# Design review: a nanobody against a Rhodobacterales methyltransferase

## The starting design and how it sits

The starting design is a nanobody (VHH) modelled against a methyltransferase family protein from Rhodobacterales, where it lies across a largely helical patch and the nearby C-terminal loop. Every structure and outcome here comes from computation, and none from measurement.

Target sequence: MMATDTTPSRRATPDDVIATYDAVGPEWAKARDRRLIERRWVDRMLAAAPRNGGRRRVLDLGCGSGAPIAQYVADRGAEVTGVDASRVMLGLFQKNLPRARAFHHDMRGLRLSEKFDAILAWDSFFHLSGPDQQSMFPTFAEHAAPGCALMFTSGPSAGTAIGDVAGKPIFHESLSPKTYKGLLEMHGFKPLAFIPEDPDCGMHSVWLARFDGLPREEGPKPANKG

Starting design: EVQLVESGGGLVQPGGSLRLSCAASGRIGSVWIQAWYRQAPGKGRELVAGMIEEMIDIYADSVKGRFTISRDNAKNTLYLQMNSLRPEDTAVYYCVAKWPNKWGIEPLDENRKFYWGQGTLVTVSS

In silico complex, binder last:
Amino acid sequence: MMATDTTPSRRATPDDVIATYDAVGPEWAKARDRRLIERRWVDRMLAAAPRNGGRRRVLDLGCGSGAPIAQYVADRGAEVTGVDASRVMLGLFQKNLPRARAFHHDMRGLRLSEKFDAILAWDSFFHLSGPDQQSMFPTFAEHAAPGCALMFTSGPSAGTAIGDVAGKPIFHESLSPKTYKGLLEMHGFKPLAFIPEDPDCGMHSVWLARFDGLPREEGPKPANKG
Amino acid sequence: EVQLVESGGGLVQPGGSLRLSCAASGRIGSVWIQAWYRQAPGKGRELVAGMIEEMIDIYADSVKGRFTISRDNAKNTLYLQMNSLRPEDTAVYYCVAKWPNKWGIEPLDENRKFYWGQGTLVTVSS
């Protein structure tokens, strides 16, 4: 037997992402650190999220296995809906959160018939190409209830990179912080926080925003009843 | 005191073209965001096209390939070229803009609002 793939190429594309997780998802899920280093950020998101009749409905985009983040969100009493394009990963999600809703769907082009009080895309959104990331902002807005908290991870600055999932290369891309702010503002989100490479969260770069609805008007004052 | 004035709307047949203009006055300096929104009868407003720092153009899926956002810096004017118009494009089109603060720093906290024009009506009908 020849040696394993030692140079899977320094390349991976956005189109490879789903197949990669399909291939190595169970191995990745078993190896994943189950410490909840993300807890402070998840708590901030949940605190910012509105309650609708005492409910907090959370949409987890690229939910993976749901451990540990979606499990924690559910343990805090939130109603979790998970979306993942990998059927393999979603199977793990359903096992780990049997009471949560799960949809086998690509986050690109998602059109559920409902609004959420929080939308989470942790270590998933940055697998999209830059143009696909831009196209997600209308999707975030369409699924946001008034006051919805949006939390996603990115890179600290614009660029592409090749990451690793269980020994296989995987695509990453980040837009600049100014571009993310502009996209948020144009789509009715007010940025609340951005910490690039947070040392208290495994050097993740984390965005938190709130849905206020389309930008408010600030036009000239009306002329004298003219 | 900022004013944004749209022009170029009108009645056009399906498949036709229009160019919208948005002239800005009352404020100078680097603009952060410029965009076109539209509101069709009975619907909410939606983003049509946007430009971030005059470097990144974004488009709603419904208009990609048909609409082009551009800017003439000398005239301080934003344009929307609309080709292959469809009845679904019928709406009031609004120009908007947002500048960074006086210090050139965009703070996260804010009551800074977008400036909006009054709108220009586009009707696509036989």

Numbering is sequential along each chain and follows no antibody scheme. The binder's Ile33, Leu47, Ile52 and Ile58 gather around target Met186. Salt bridges join binder Glu53 to target Lys178, binder Lys98 to target Glu185, and binder Arg45 to target Glu217. The binder's Tyr37, Phe114 and Trp116 rest against target Pro215.

## CDR2 near target Thr179

The first step puts glutamate in place of the binder's Met55, which has no stable contact with the target. The predicted verdict on binding, with Glu55 in the binder: improved. The glutamate hydrogen-bonds to target Thr179, so the gain plausibly comes from giving that polar residue a partner. Elsewhere, binder Glu106 gains a salt bridge with target Lys178, while binder Leu47 loses touch with target Met186. Glu55 is carried forward.

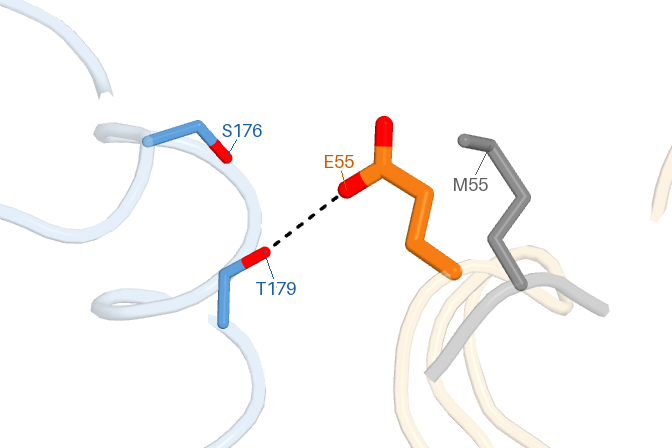
Glutamate (orange) in place of binder Met55 (gray), with target Ser176 and Thr179 in blue. These views use one predicted model apiece and draw its polar contacts as dashes; a bond that most other predictions lack is treated as absent in the text.

## CDR3 and the target's C-terminal loop

Next comes asparagine in place of binder Phe114, which lies against target Glu185 and Pro215 and makes backbone hydrogen bonds with target Arg216 and Glu218. Once Asn114 is in the sequence, affinity is predicted to be lower. Asparagine only grazes target residues 215 to 217, and the bond from binder Glu55 to target Thr179 is lost. A small amide probably cannot replace the broad surface that a ring offers to proline.

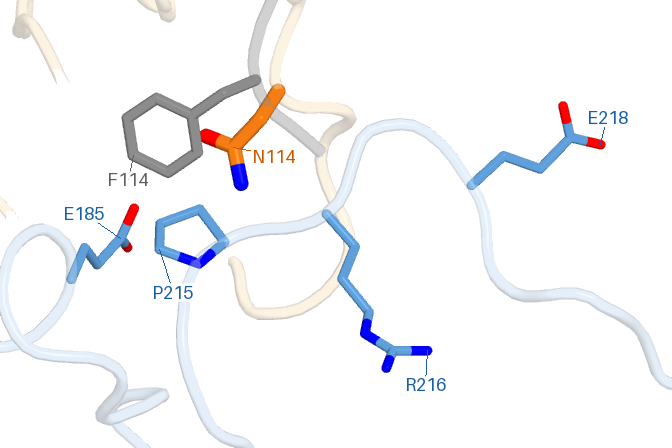
Asparagine in place of binder Phe114, with target Glu185, Pro215, Arg216 and Glu218.

Another step tries proline in place of the same Phe114. The binder with Pro114 is expected to bind less avidly than the best design so far. Proline makes no lasting contact, and the pose shifts. It lacks both an aromatic ring and a backbone NH, and either could matter beside this loop. Phe114 stays.

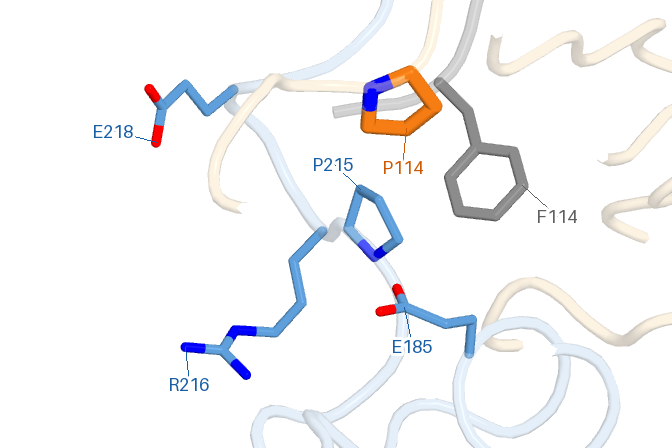
Proline in place of binder Phe114, with target Glu185, Pro215, Arg216 and Glu218.

## CDR2 along the target helix

Isoleucine goes in place of binder Gly50, which just brushes target Met186. The computed verdict on binding: greatly worsened. The variant has no reliably predicted pose, so there are no new contacts to read. A branched side chain may simply not fit where CDR2 approaches the helix, and glycine is kept.

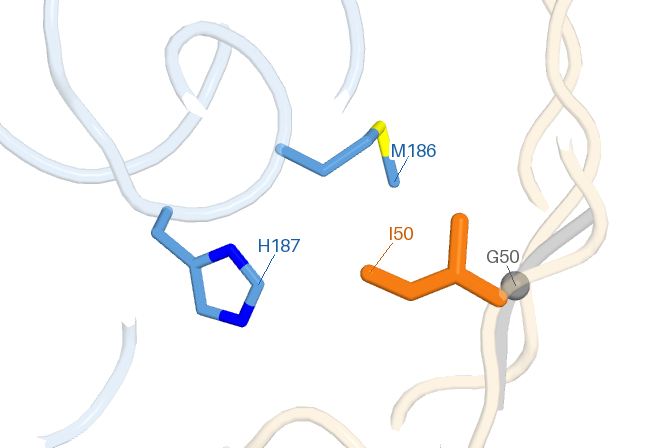
Isoleucine in place of binder Gly50, with target Met186 and His187.

The following mutation is glycine in place of binder Glu53, which lies along target Lys178 and forms a salt bridge with it. With Gly53 in the sequence, modelled affinity is lower. Glycine holds no steady contact, and binder Glu106 also loses its hold on that lysine. Lost charge pairing is the likely cost, perhaps along with a floppier loop. Glu53 remains.

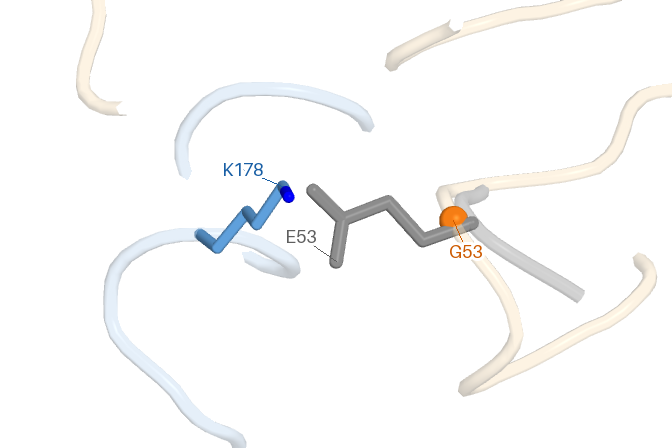
Glycine in place of binder Glu53, with target Lys178.

## CDR3 at position 108

This step puts lysine in place of binder Leu108, which contacts target Lys181, Pro191, Ala193, Phe194 and Trp207. The binder with Lys108 is predicted to bind more avidly than the best design so far. The lysine itself finds no stable partner, but the pose shifts. Binder Trp32 and Asp61 gain hydrogen bonds to target Glu185 and Ser135 respectively, and binder Leu47 trades target His187 for Met186, while binder Ile33 loses some packing. The benefit may come from this reseating, since the contacts at position 108 do not explain it. Lys108 joins Glu55 in the design.

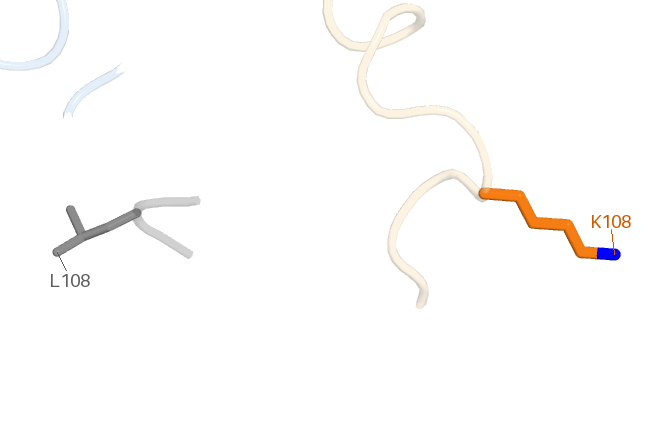
Lysine in place of binder Leu108, with the old binder laid onto the new pose and no target residue near enough to draw.

## CDR2 facing target residues 176 to 186

Threonine is tried in place of binder Ile52, which now sits against target Gly182 and Met186. Predicted binding, with Thr52 in the binder: much worse. The pose shifts, threonine touches target Thr179 instead, and binder Trp32 loses its contacts with target Lys178, Lys181 and Glu185. The target's glycine and methionine offer a nonpolar surface that a shorter, more polar side chain probably covers poorly.

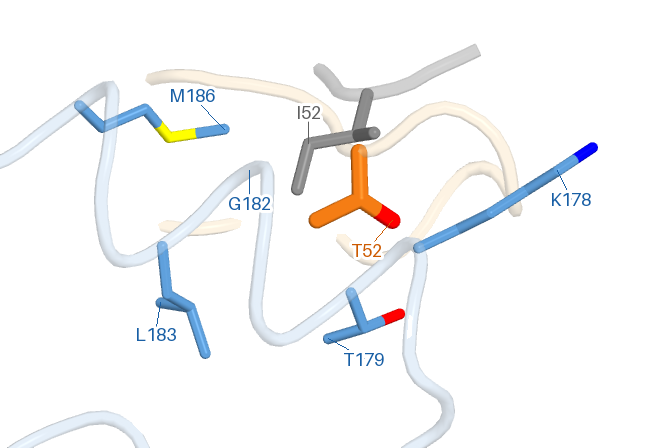
Threonine in place of binder Ile52, with target Lys178, Thr179, Gly182, Leu183 and Met186.

Glycine in place of the same Ile52 follows. Once Gly52 is in the sequence, affinity is expected to be far lower than that of the best design so far. The binder cannot be placed on the target with confidence. Together with the threonine result, this suggests a need for hydrophobic bulk here, and Ile52 is retained.

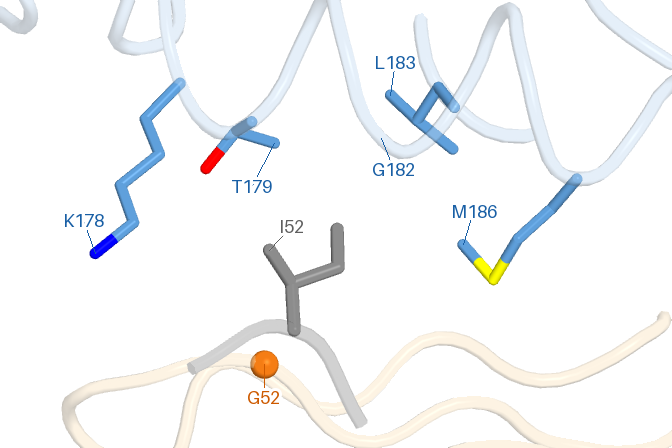
Glycine in place of binder Ile52, laid onto the earlier design's pose, with target Lys178, Thr179, Gly182, Leu183 and Met186.

The next mutation is tyrosine in place of binder Gly50, still in faint contact with target Met186. The binder with Tyr50 is predicted to bind far less avidly than the best design so far. No dependable pose emerges. As with isoleucine, crowding is a reasonable inference, and glycine stays.

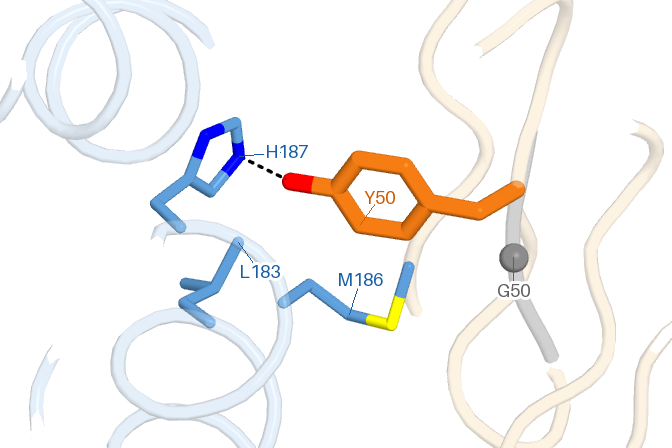
Tyrosine in place of binder Gly50, with target Leu183, Met186 and His187.

Arginine then goes in place of binder Glu55, which at this stage hydrogen-bonds to target Ser176 and Thr179 and leans on target Lys178. The modelled verdict on binding: sharply worsened. Arginine makes no persistent contact, the pose shifts, and the hydrogen bonds from binder Trp32 and Asp61 disappear. Arginine cannot accept hydrogen bonds as a carboxylate does, and the target's lysine probably repels it. Glu55 is kept.

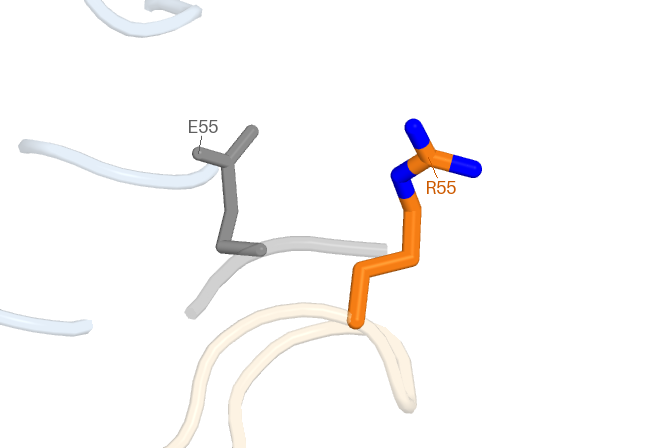
Arginine in place of binder Glu55, with the old binder laid onto the new pose and no target residue near enough to draw.

## Around target Pro215 and Met186

This step puts tyrosine in place of binder Phe114, which in the current pose rests on target Pro215. With Tyr114 in the sequence, computed affinity is lower. Tyrosine hydrogen-bonds to the backbone of target Glu185 but no longer lies against the proline. All the replacements tried here weaken or lose that packing, which suggests it is worth more than the new bond. Phenylalanine remains.

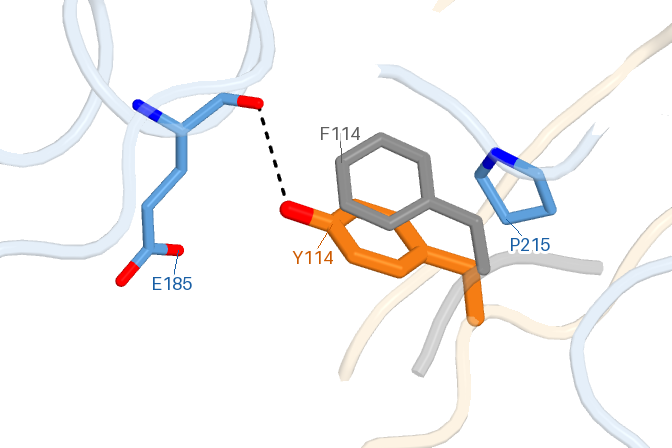
Tyrosine in place of binder Phe114, with target Glu185 and Pro215.

Glutamine is next, in place of binder Gly50 at the edge of target Met186. The binder with Gln50 is expected to bind much less avidly than the best design so far. It adopts a different pose, in which glutamine hydrogen-bonds to the backbone of target Phe194. Branched, aromatic and polar side chains all fare badly here, pointing to a lack of room whatever the chemistry. Gly50 stays.

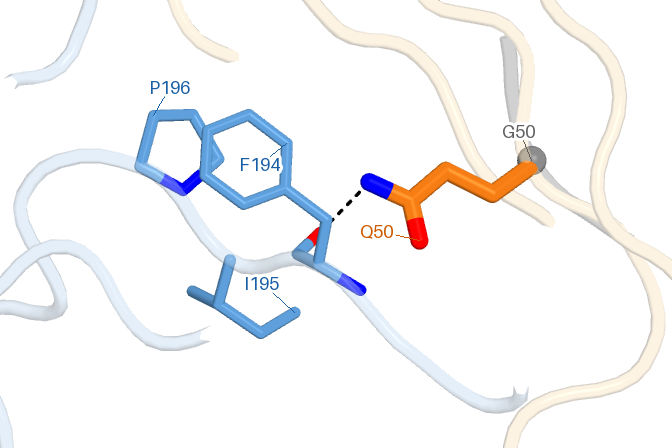
Glutamine in place of binder Gly50, with the old binder laid onto the new pose, beside target Phe194, Ile195 and Pro196.

## CDR1 along the target helix

Tyrosine goes in place of binder Trp32, which lies against target Lys178 and Lys181 and hydrogen-bonds to target Glu185. The predicted verdict on binding: worsened. In a shifted pose, tyrosine still touches target Lys178 and bonds to the backbone there and at target Gly182, but it lacks tryptophan's other contacts. Binder Asp61 also loses its bond to target Ser135. The larger indole seems better able to span this stretch of helix, and Trp32 is retained.

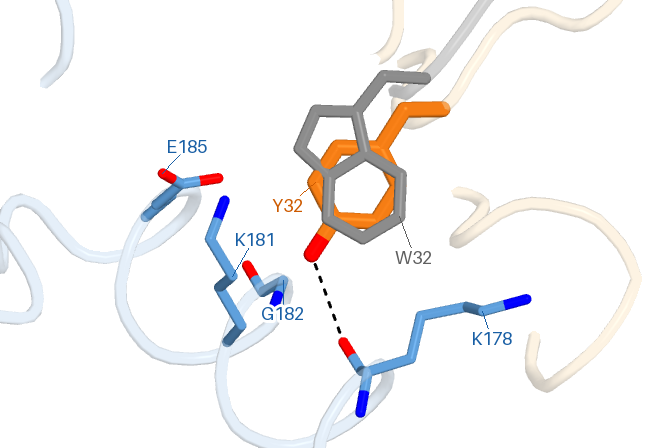
Tyrosine in place of binder Trp32, with target Lys178, Lys181, Gly182 and Glu185.

## Acidic residues in CDR3 and CDR2

Aspartate is tried in place of binder Glu110, which has no regular contact with the target. Once Asp110 is in the sequence, affinity is predicted to be higher. Aspartate keeps the charge on a shorter side chain and likewise has no steady target partner, so the contacts do not explain the gain. Asp110 is carried forward.

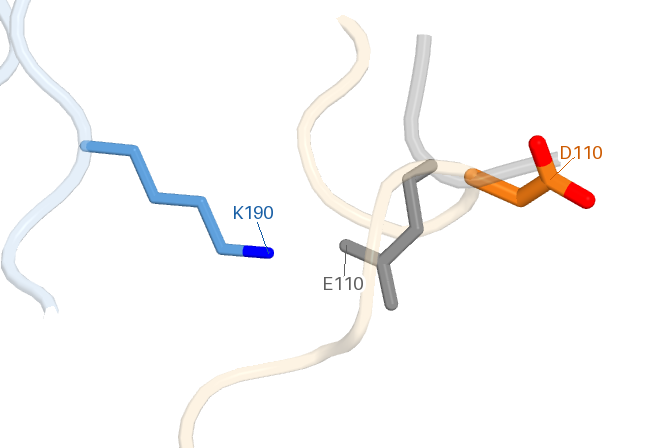
Aspartate in place of binder Glu110, with target Lys190.

Valine then goes in place of binder Glu53, still lying along target Lys178 and salt-bridged to it. The binder with Val53 is predicted to bind far less avidly than the best design so far. Its placement on the target is uncertain. Valine, like glycine, removes the charge that pairs with the lysine, which is the likeliest shared cause. Glu53 is kept.

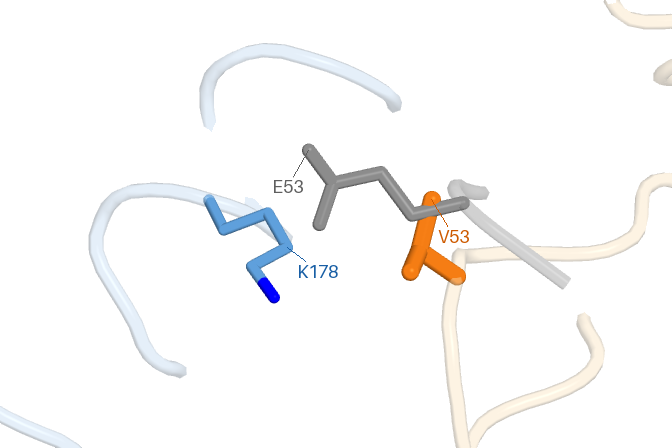
Valine in place of binder Glu53, laid onto the earlier design's pose, with target Lys178.

## The whole interface

The best design overall has glutamate in place of Met55, lysine in place of Leu108 and aspartate in place of Glu110. Its predicted binding is far better than that of the start, and its interface is modelled with confidence.

Final design: EVQLVESGGGLVQPGGSLRLSCAASGRIGSVWIQAWYRQAPGKGRELVAGMIEEEIDIYADSVKGRFTISRDNAKNTLYLQMNSLRPEDTAVYYCVAKWPNKWGIEPKDDNRKFYWGQGTLVTVSS

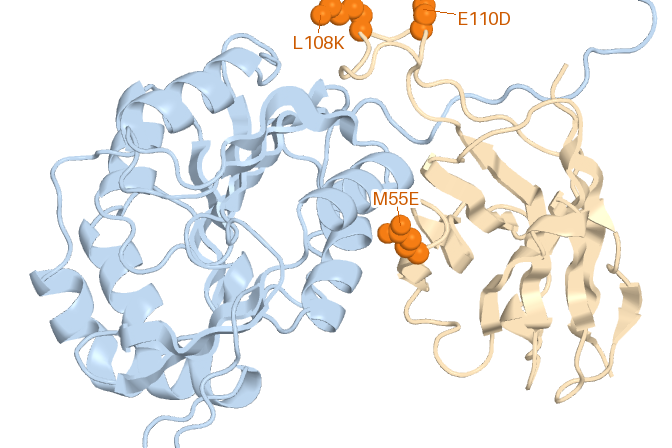
The final complex, with the target in pale blue, the binder in pale orange and the side chains that differ from the start as orange spheres.

The predictions favor a hydrophobic center over target Gly182 and Met186, with isoleucine at binder position 52 and no side chain at position 50. Beside it, they favor glutamates at binder positions 53 and 55, both of which form salt bridges with target Lys178 in the final model. Tryptophan at binder position 32 and phenylalanine at 114, facing the helix and target Pro215 respectively, are each preferred to tyrosine. Binder Lys108 and Asp110 are favored too, though neither has a steady target contact.

Other contacts are modelled but untested by mutation. Binder Ile33, Leu47 and Ile58 surround target Met186, and binder Arg45, Lys98 and Arg112 pair with target Glu217, Glu185 and Asp212 respectively. The binder changes that the predictions warn against are added bulk at 50, a smaller or polar residue at 52, loss of the acid at 53, a positive charge at 55, and trading ring packing at 32 or 114 for hydrogen bonds to the target's backbone.